# Substitutions in an antibody Fv against ribosomal protein uL23

Target sequence: MSNNSRLQSAIKYTIFTEKAAKLQSEKGVLTFVVDKRTNKVELAQAVEAVLGVKVKSINILNVKGKTKYRGNRKGRRSDFKKAYITLPADANLNQIESAIE

Starting Fv, heavy and light variable domains: VH: EVQLQESGPSLVKPSQTLSLTCSVTGDSLTDYYFSWIRKFPGNKLEYMGYITHSGGTYYHPSLKSRISITRDTSKNQYYLQLNSVTTEDTATYYCARIGSGYWGQGTSVTVSS VL: DIVLTQSPATLSVTPGDSVSLSCRASQSVKRLLHWYQQKSHESPRLLIKYASELNSGIPSRFSGSGSGTDFTLSINSVETEDFGMYFCQQEDPELTTFGGGTKLEIK

Predicted complex (target, then binder):
């Protein structure tokens, strides 16, 4: 299985919030929504191979889906995992996005 | 500022081993992947292989029986060894950081009797 | 291996002309295609990353487009410093290859 395919299986999409942009510019941290079954070690290996850089750290958080109401009925968005990936300076986010698209 | 500099002999005899050094400043070999690339007469480029931040290696299949890439992280240097050279190994050799556009200036190697 | 075919092999132009250089891949490389310039006795200079992202410090007269198998490097109003070799490179992590190059020369 190629490294691009491993990334495609693990990373669902990039988070582009203002908070995520600030983390990237100030701390070299990339933020992704990842598959619930994602193995931290395998994700690190795939990202390292695609980018050609050391992954300094990965933090994976489970995020509870937010409660939503439609009229008087209660609903809930799906839970998801969020990954914070710390890289050395000048990591290129476009390479990851190109690999998972 | 990232800088890469190749060094080694400019002339090697056939059947000998070509040994080159890449000295890296501005980046650590333990943070990035680094590669060797060569340009033949006639302007053809060939990607030879790379060494990972943890010291693992990948080699182009056509060279796998003859090539070795190693490093010394205390000197921040990595090395190319190419065994049993022939005149067809005459080329300009470059070291480069993968994914970055940072290349050394290149070193010309002639394989000749 | 993914073969990159560049055309034309040589392109003769007058400064001020606008030109397009073609790179075609034997199979999809998505947007993992880069463009380099190499002048005589110099190392390759990265111009365009990921098909269309202009590298830092590269003049805006350079642009790239395409995805999949067909890619184009465009130079708007060629300057005398632009003459030299142009290479495309695909960066599939396990199958990196280069095109054969296009020589841009003065007419």

The target is large ribosomal subunit protein uL23 from Psittacicella. The site combines its Glu48 to Lys54 stretch, much of its C-terminal region from Pro88 to Glu101, and a few N-terminal residues. Initially, the antibody's heavy chain mainly faces the first stretch and target Pro88, while the light chain mainly faces the C-terminal helix.

Numbering is sequential along each chain and follows no antibody scheme. All structures here, and all gains, losses and ties, are computed rather than measured.

## Variant 1: heavy Tyr33 to Gln, heavy His53 to Tyr

Problem: What happens when CDR-H1 loses a ring and CDR-H2 gets a larger one?

Solution: Computed binding goes down sharply, so the start remains the running best. There, heavy Tyr33 rests against target Glu48, Ala49 and Gly52, while heavy His53 hydrogen-bonds to target Glu48. The variant cannot be placed reliably, perhaps because this fit is disrupted.

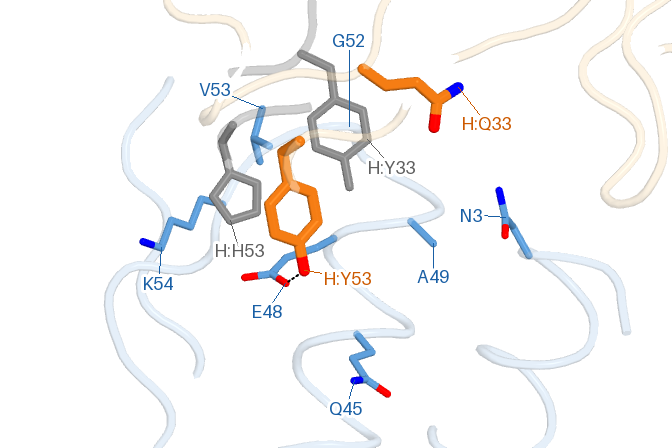
Heavy Tyr33 to Gln and His53 to Tyr near target Glu48, Gly52 and Lys54, with old side chains gray, new ones orange and target residues blue. In every panel, a dashed line is a polar contact in that particular model; the description keeps to bonds found in a majority of the models.

## Variant 2: heavy Ile98 to Val, light Leu32 to Gln

Problem: How does a smaller CDR-H3 residue fare alongside a polar CDR-L1 residue?

Solution: The modelled interaction gets stronger, and both substitutions carry forward. Light Gln32 keeps leucine's contact with target Ser98, and its amide adds a hydrogen bond to target Asn4, a plausible source of the gain. Heavy position 98 only grazes the target either way. Elsewhere, a hydrogen bond to target Asn92 appears and one to target Ala89 disappears.

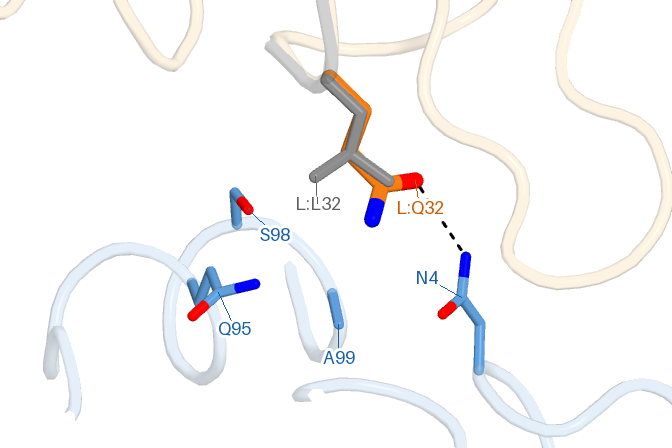
Light Leu32 to Gln beside target Asn4 and Ser98.

## Variant 3: heavy Asp31 to Asn, light Arg31 to Ile, light Glu91 to Gly

Problem: What follows from removing these charges?

Solution: This variant is expected to be a much weaker binder. Light Ile31 touches target Ser98 but cannot replace arginine's salt bridge to target Glu101, probably a costly loss. Heavy Asn31 keeps the backbone bond to target Lys54 but leaves target Pro88. Light position 91 has no lasting contact either way.

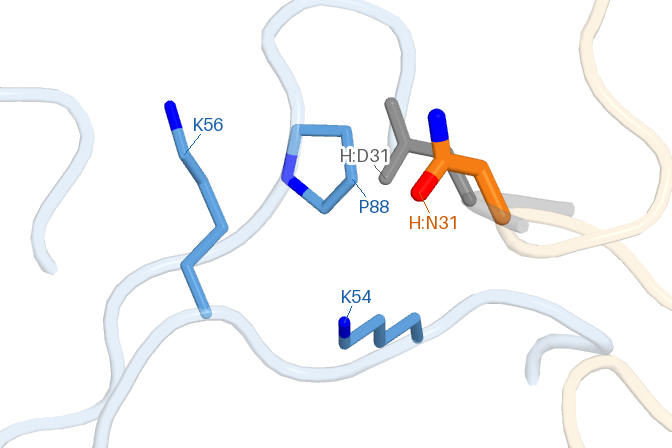
Heavy Asp31 to Asn near target Lys54 and Pro88.

## Variant 4: heavy Thr30 to Val, heavy His53 to Arg, light Tyr50 to Ile

Problem: Do these changes across CDR-H1, CDR-H2 and CDR-L2 help or hurt?

Solution: The calculation strongly disfavors them and yields no dependable binding arrangement. In the running best, light Tyr50 lies along the target's C-terminal helix and hydrogen-bonds to its Gln95, while heavy His53 bonds to target Glu48. Losing those rings may matter more than losing heavy Thr30, which only brushes target Lys54.

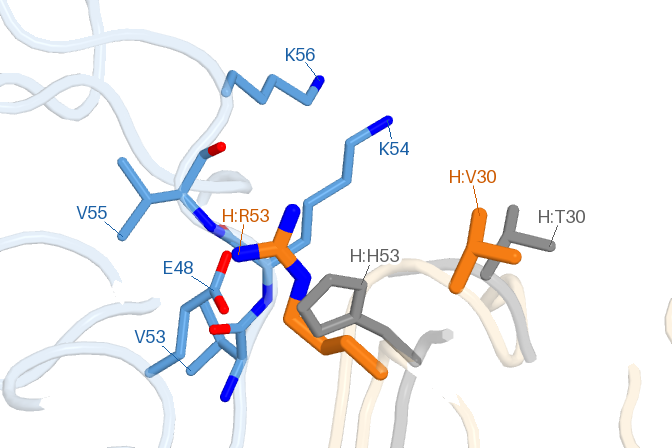
Heavy His53 to Arg and Thr30 to Val, overlaid on the earlier pose near target Glu48 and Lys54.

## Variant 5: heavy Tyr33 to Thr, light Arg31 to His, light Glu94 to Ala

Problem: How do shorter side chains fare in CDR-H1, CDR-L1 and CDR-L3?

Solution: The modelled interaction gets much weaker, and the binder's placement is uncertain. Possible causes are the loss of heavy Tyr33's packing, light Arg31's salt bridge and light Glu94's hydrogen bond to target Asn3.

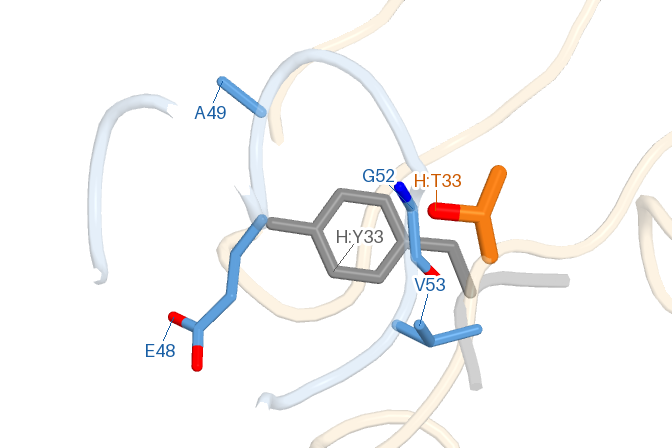
Heavy Tyr33 to Thr near target Glu48, Ala49 and Gly52.

## Variant 6: heavy Tyr33 to Thr, light Glu53 to Asp

Problem: What if the same threonine accompanies a shorter CDR-L2 acid?

Solution: Computed binding again goes down steeply, with no trustworthy complex to inspect. The missing tyrosine is a shared suspect, but aspartate may also fall short of target Asn92 and Asn94, to which light Glu53 hydrogen-bonds.

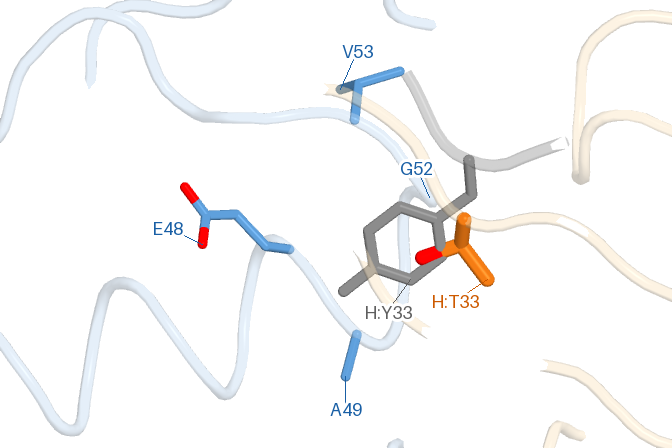
Heavy Tyr33 to Thr beside target Ala49, Gly52 and Val53.

## Variant 7: heavy Gly99 to Asn, light Lys30 to Asn, light Glu91 to Ile

Problem: What do amides in CDR-H3 and CDR-L1 do alongside a nonpolar CDR-L3 residue?

Solution: The variant is expected to be a stronger binder and becomes the running best. Where glycine hardly reached the target, heavy Asn99 hydrogen-bonds to the backbone of target Val50. Light Asn30 bonds to the target backbone at Ala99 instead of Glu101, and light Arg31 gains a backbone bond with target Ser98. Light Ile91 makes no stable contact. The new bonds may outweigh heavy Tyr33's lost contact with target Glu48.

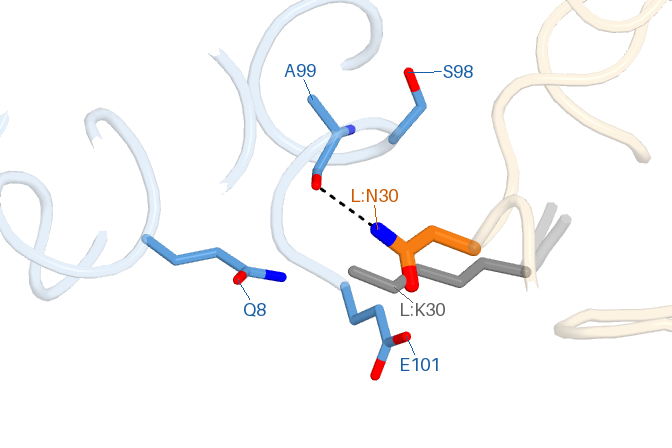
Light Lys30 to Asn near target Ala99 and Glu101.

## Variant 8: light Thr96 to Gln

Problem: What is the effect of a longer polar side chain in CDR-L3?

Solution: Computed binding goes up, and light Gln96 joins the running best. Neither residue steadily touches the target, so the effect is probably indirect. Heavy Tyr33 regains target Glu48, heavy Asn99 adds a hydrogen bond to the backbone of target Leu51, and light Glu94 bonds to target Asn3.

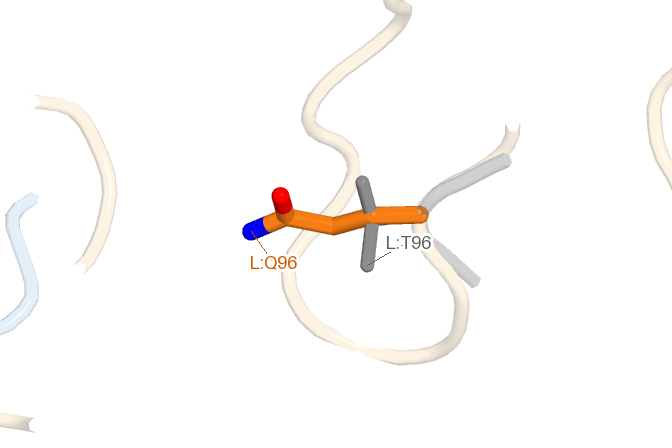
Light Thr96 to Gln, with no target residue close enough to draw.

## Variant 9: heavy Thr30 to Gln, light Asn30 to His

Problem: How does each chain's first CDR respond to a larger residue?

Solution: Computed binding is about unchanged, and the running best stays. Heavy position 30 still only skims target Lys54. Light His30 exchanges the hydrogen bond to target Ala99 for bonds to target Gln8 and the target Glu101 backbone, apparently an even trade.

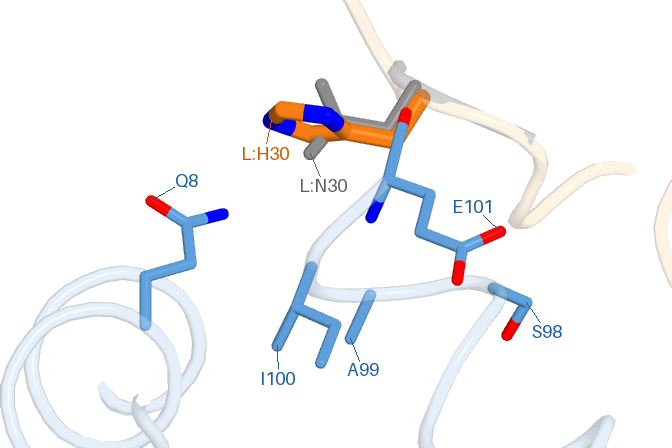
Light Asn30 to His near target Gln8, Ala99 and Glu101.

## Variant 10: heavy Tyr33 to Asp, heavy His53 to Tyr

Problem: Does the site suit an acid in CDR-H1 with a tyrosine in CDR-H2?

Solution: The pair is heavily disfavored by the calculation, which settles on no clear pose. Aspartate gives up the ring's packing and could be repelled by target Glu48, while tyrosine may not reproduce heavy His53's hydrogen bond.

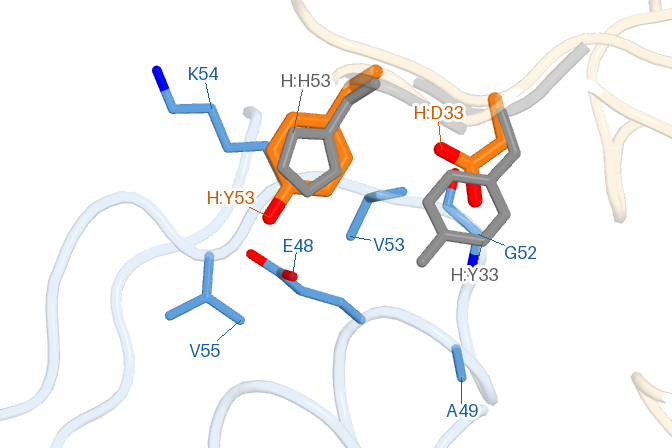
Heavy His53 to Tyr and Tyr33 to Asp, overlaid on the earlier pose near target Glu48 and Lys54.

## Variant 11: heavy His53 to Arg, heavy Val98 to Tyr, light Tyr50 to Val

Problem: What comes of enlarging heavy-chain residues while trimming CDR-L2?

Solution: The modelled interaction gets far weaker. Heavy Arg53 forms a salt bridge with target Glu48 but sits near the like charge of target Lys54. Heavy Tyr98 bonds to the backbone of target Ala49, while heavy Asn99 loses its bonds to the target backbone. Light Val50 touches target Gln95 but no longer target Ser98. These costs seem to outweigh the gains, including new light-chain hydrogen bonds.

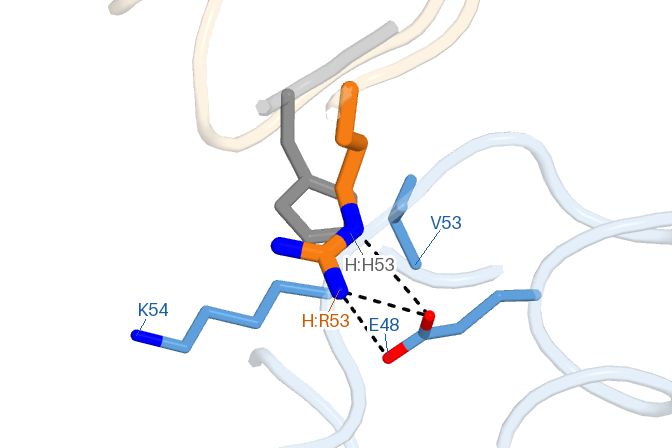
Heavy His53 to Arg beside target Glu48 and Lys54.

## Variant 12: heavy Tyr33 to Asp, heavy Tyr102 to Glu, light Pro93 to Leu

Problem: How do acids in CDR-H1 and CDR-H3 combine with leucine in CDR-L3?

Solution: A much weaker binder is expected, and its orientation is unresolved. Besides removing heavy Tyr33's ring, the variant replaces a rigid proline that nestles against target Ala49 and Val50, possibly loosening that loop. Heavy Tyr102 has no persistent target contact to lose.

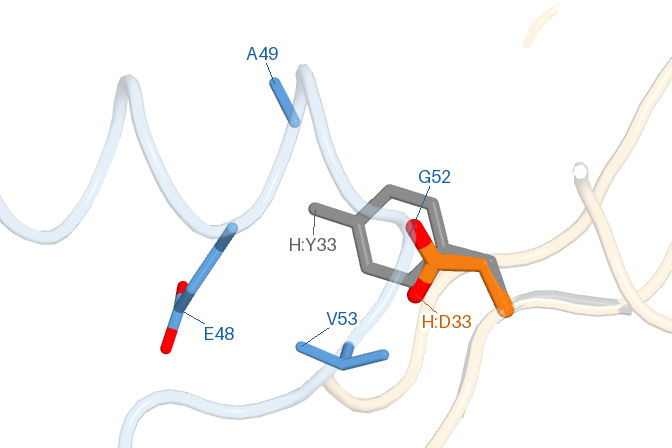
Heavy Tyr33 to Asp, overlaid on the earlier pose near target Glu48 and Gly52.

## Variant 13: light Asn30 to Ser, light Arg31 to Glu, light Tyr50 to Asp

Problem: What happens when CDR-L1 and CDR-L2 become more acidic?

Solution: Computed binding falls a long way, and no reliable pose emerges. Reversing light Arg31's charge could turn attraction to target Glu101 into repulsion. Light Tyr50's packing against target Gln95 and Ser98 is probably lost, and serine may miss light Asn30's bond to target Ala99.

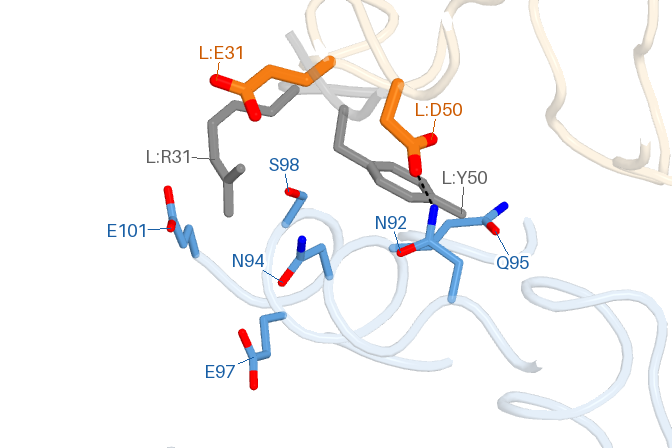
Light Arg31 to Glu and Tyr50 to Asp near target Gln95, Ser98 and Glu101.

## Variant 14: heavy Thr52 to Ser, light Asn30 to Lys, light Gln32 to Leu

Problem: What if CDR-L1 regains its starting residues while CDR-H2 loses a methyl group?

Solution: The modelled interaction gets weaker. Light Leu32 keeps its packing but cannot hydrogen-bond to target Asn4, consistent with variant 2. Light Lys30 bonds to target Ala99 and Gln8 but no longer rests on target Glu101. Heavy position 52 makes no steady contact either way. Contacts lost elsewhere, with target Leu51, Pro88 and Asn94, may contribute.

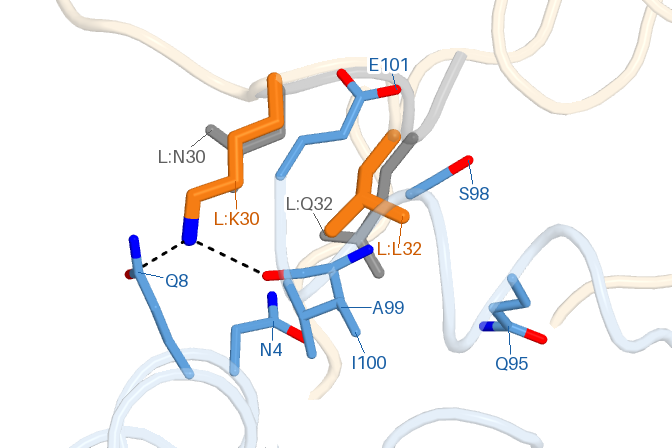
Light Asn30 to Lys and Gln32 to Leu near target Asn4, Gln8 and Ala99.

## Variant 15: light Gln32 to Glu, light Asp92 to Glu, light Glu94 to Arg

Problem: How does rearranging charge near the target's N-terminus play out?

Solution: The calculation disfavors it by a wide margin. Light Arg94 loses glutamate's bond to target Asn3, and heavy Asn99 loses its bond to target Leu51. Yet light Glu32 keeps glutamine's contacts and light Glu92 packs against target Asn4, so contacts explain the large drop only partly.

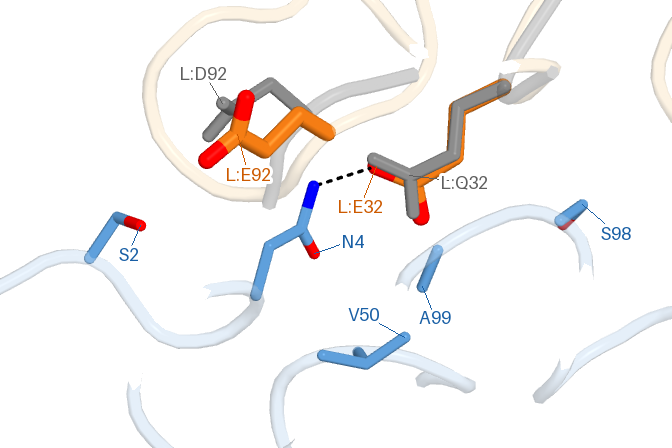
Light Gln32 to Glu and Asp92 to Glu near target Asn4 and Ser98.

## The overall best

Variant 8 is expected to be a far stronger binder than the start. It carries heavy Ile98 to Val and Gly99 to Asn, plus light Lys30 to Asn, Leu32 to Gln, Glu91 to Ile and Thr96 to Gln.

Final sequence: VH: EVQLQESGPSLVKPSQTLSLTCSVTGDSLTDYYFSWIRKFPGNKLEYMGYITHSGGTYYHPSLKSRISITRDTSKNQYYLQLNSVTTEDTATYYCARVNSGYWGQGTSVTVSS VL: DIVLTQSPATLSVTPGDSVSLSCRASQSVNRQLHWYQQKSHESPRLLIKYASELNSGIPSRFSGSGSGTDFTLSINSVETEDFGMYFCQQIDPELQTFGGGTKLEIK

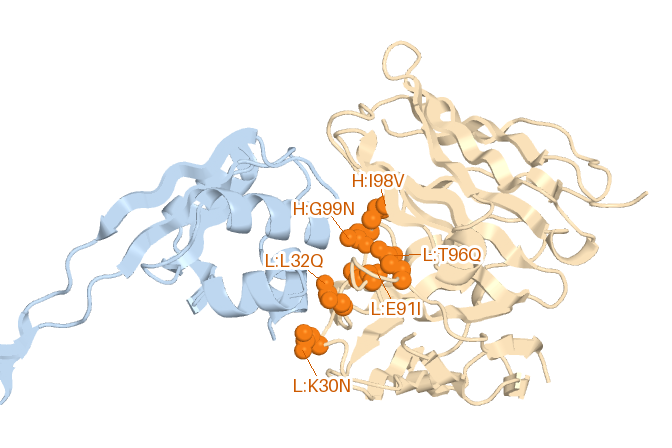
The final complex, with the target pale blue, the binder pale orange and side chains that differ from the start as orange spheres.

## What this target wants

Most substitutions come in groups, so these preferences are inferences. Along target Glu48 to Lys54, the predictions favor tyrosine at heavy 33 for packing, histidine at heavy 53 to bond with target Glu48, and asparagine at heavy 99 to reach the target backbone.

Along the target's C-terminal region, they favor positively charged light Arg31 and aromatic light Tyr50, with asparagine or histidine at light 30. Near its N-terminus, they favor hydrogen-bonding partners, light Gln32 and Glu94. Light Gln96 improves computed binding without a steady contact of its own.

The calculations argue against replacing heavy Tyr33 with smaller polar residues, enlarging heavy His53, shrinking light Tyr50, or removing the positive charge opposite target Glu101.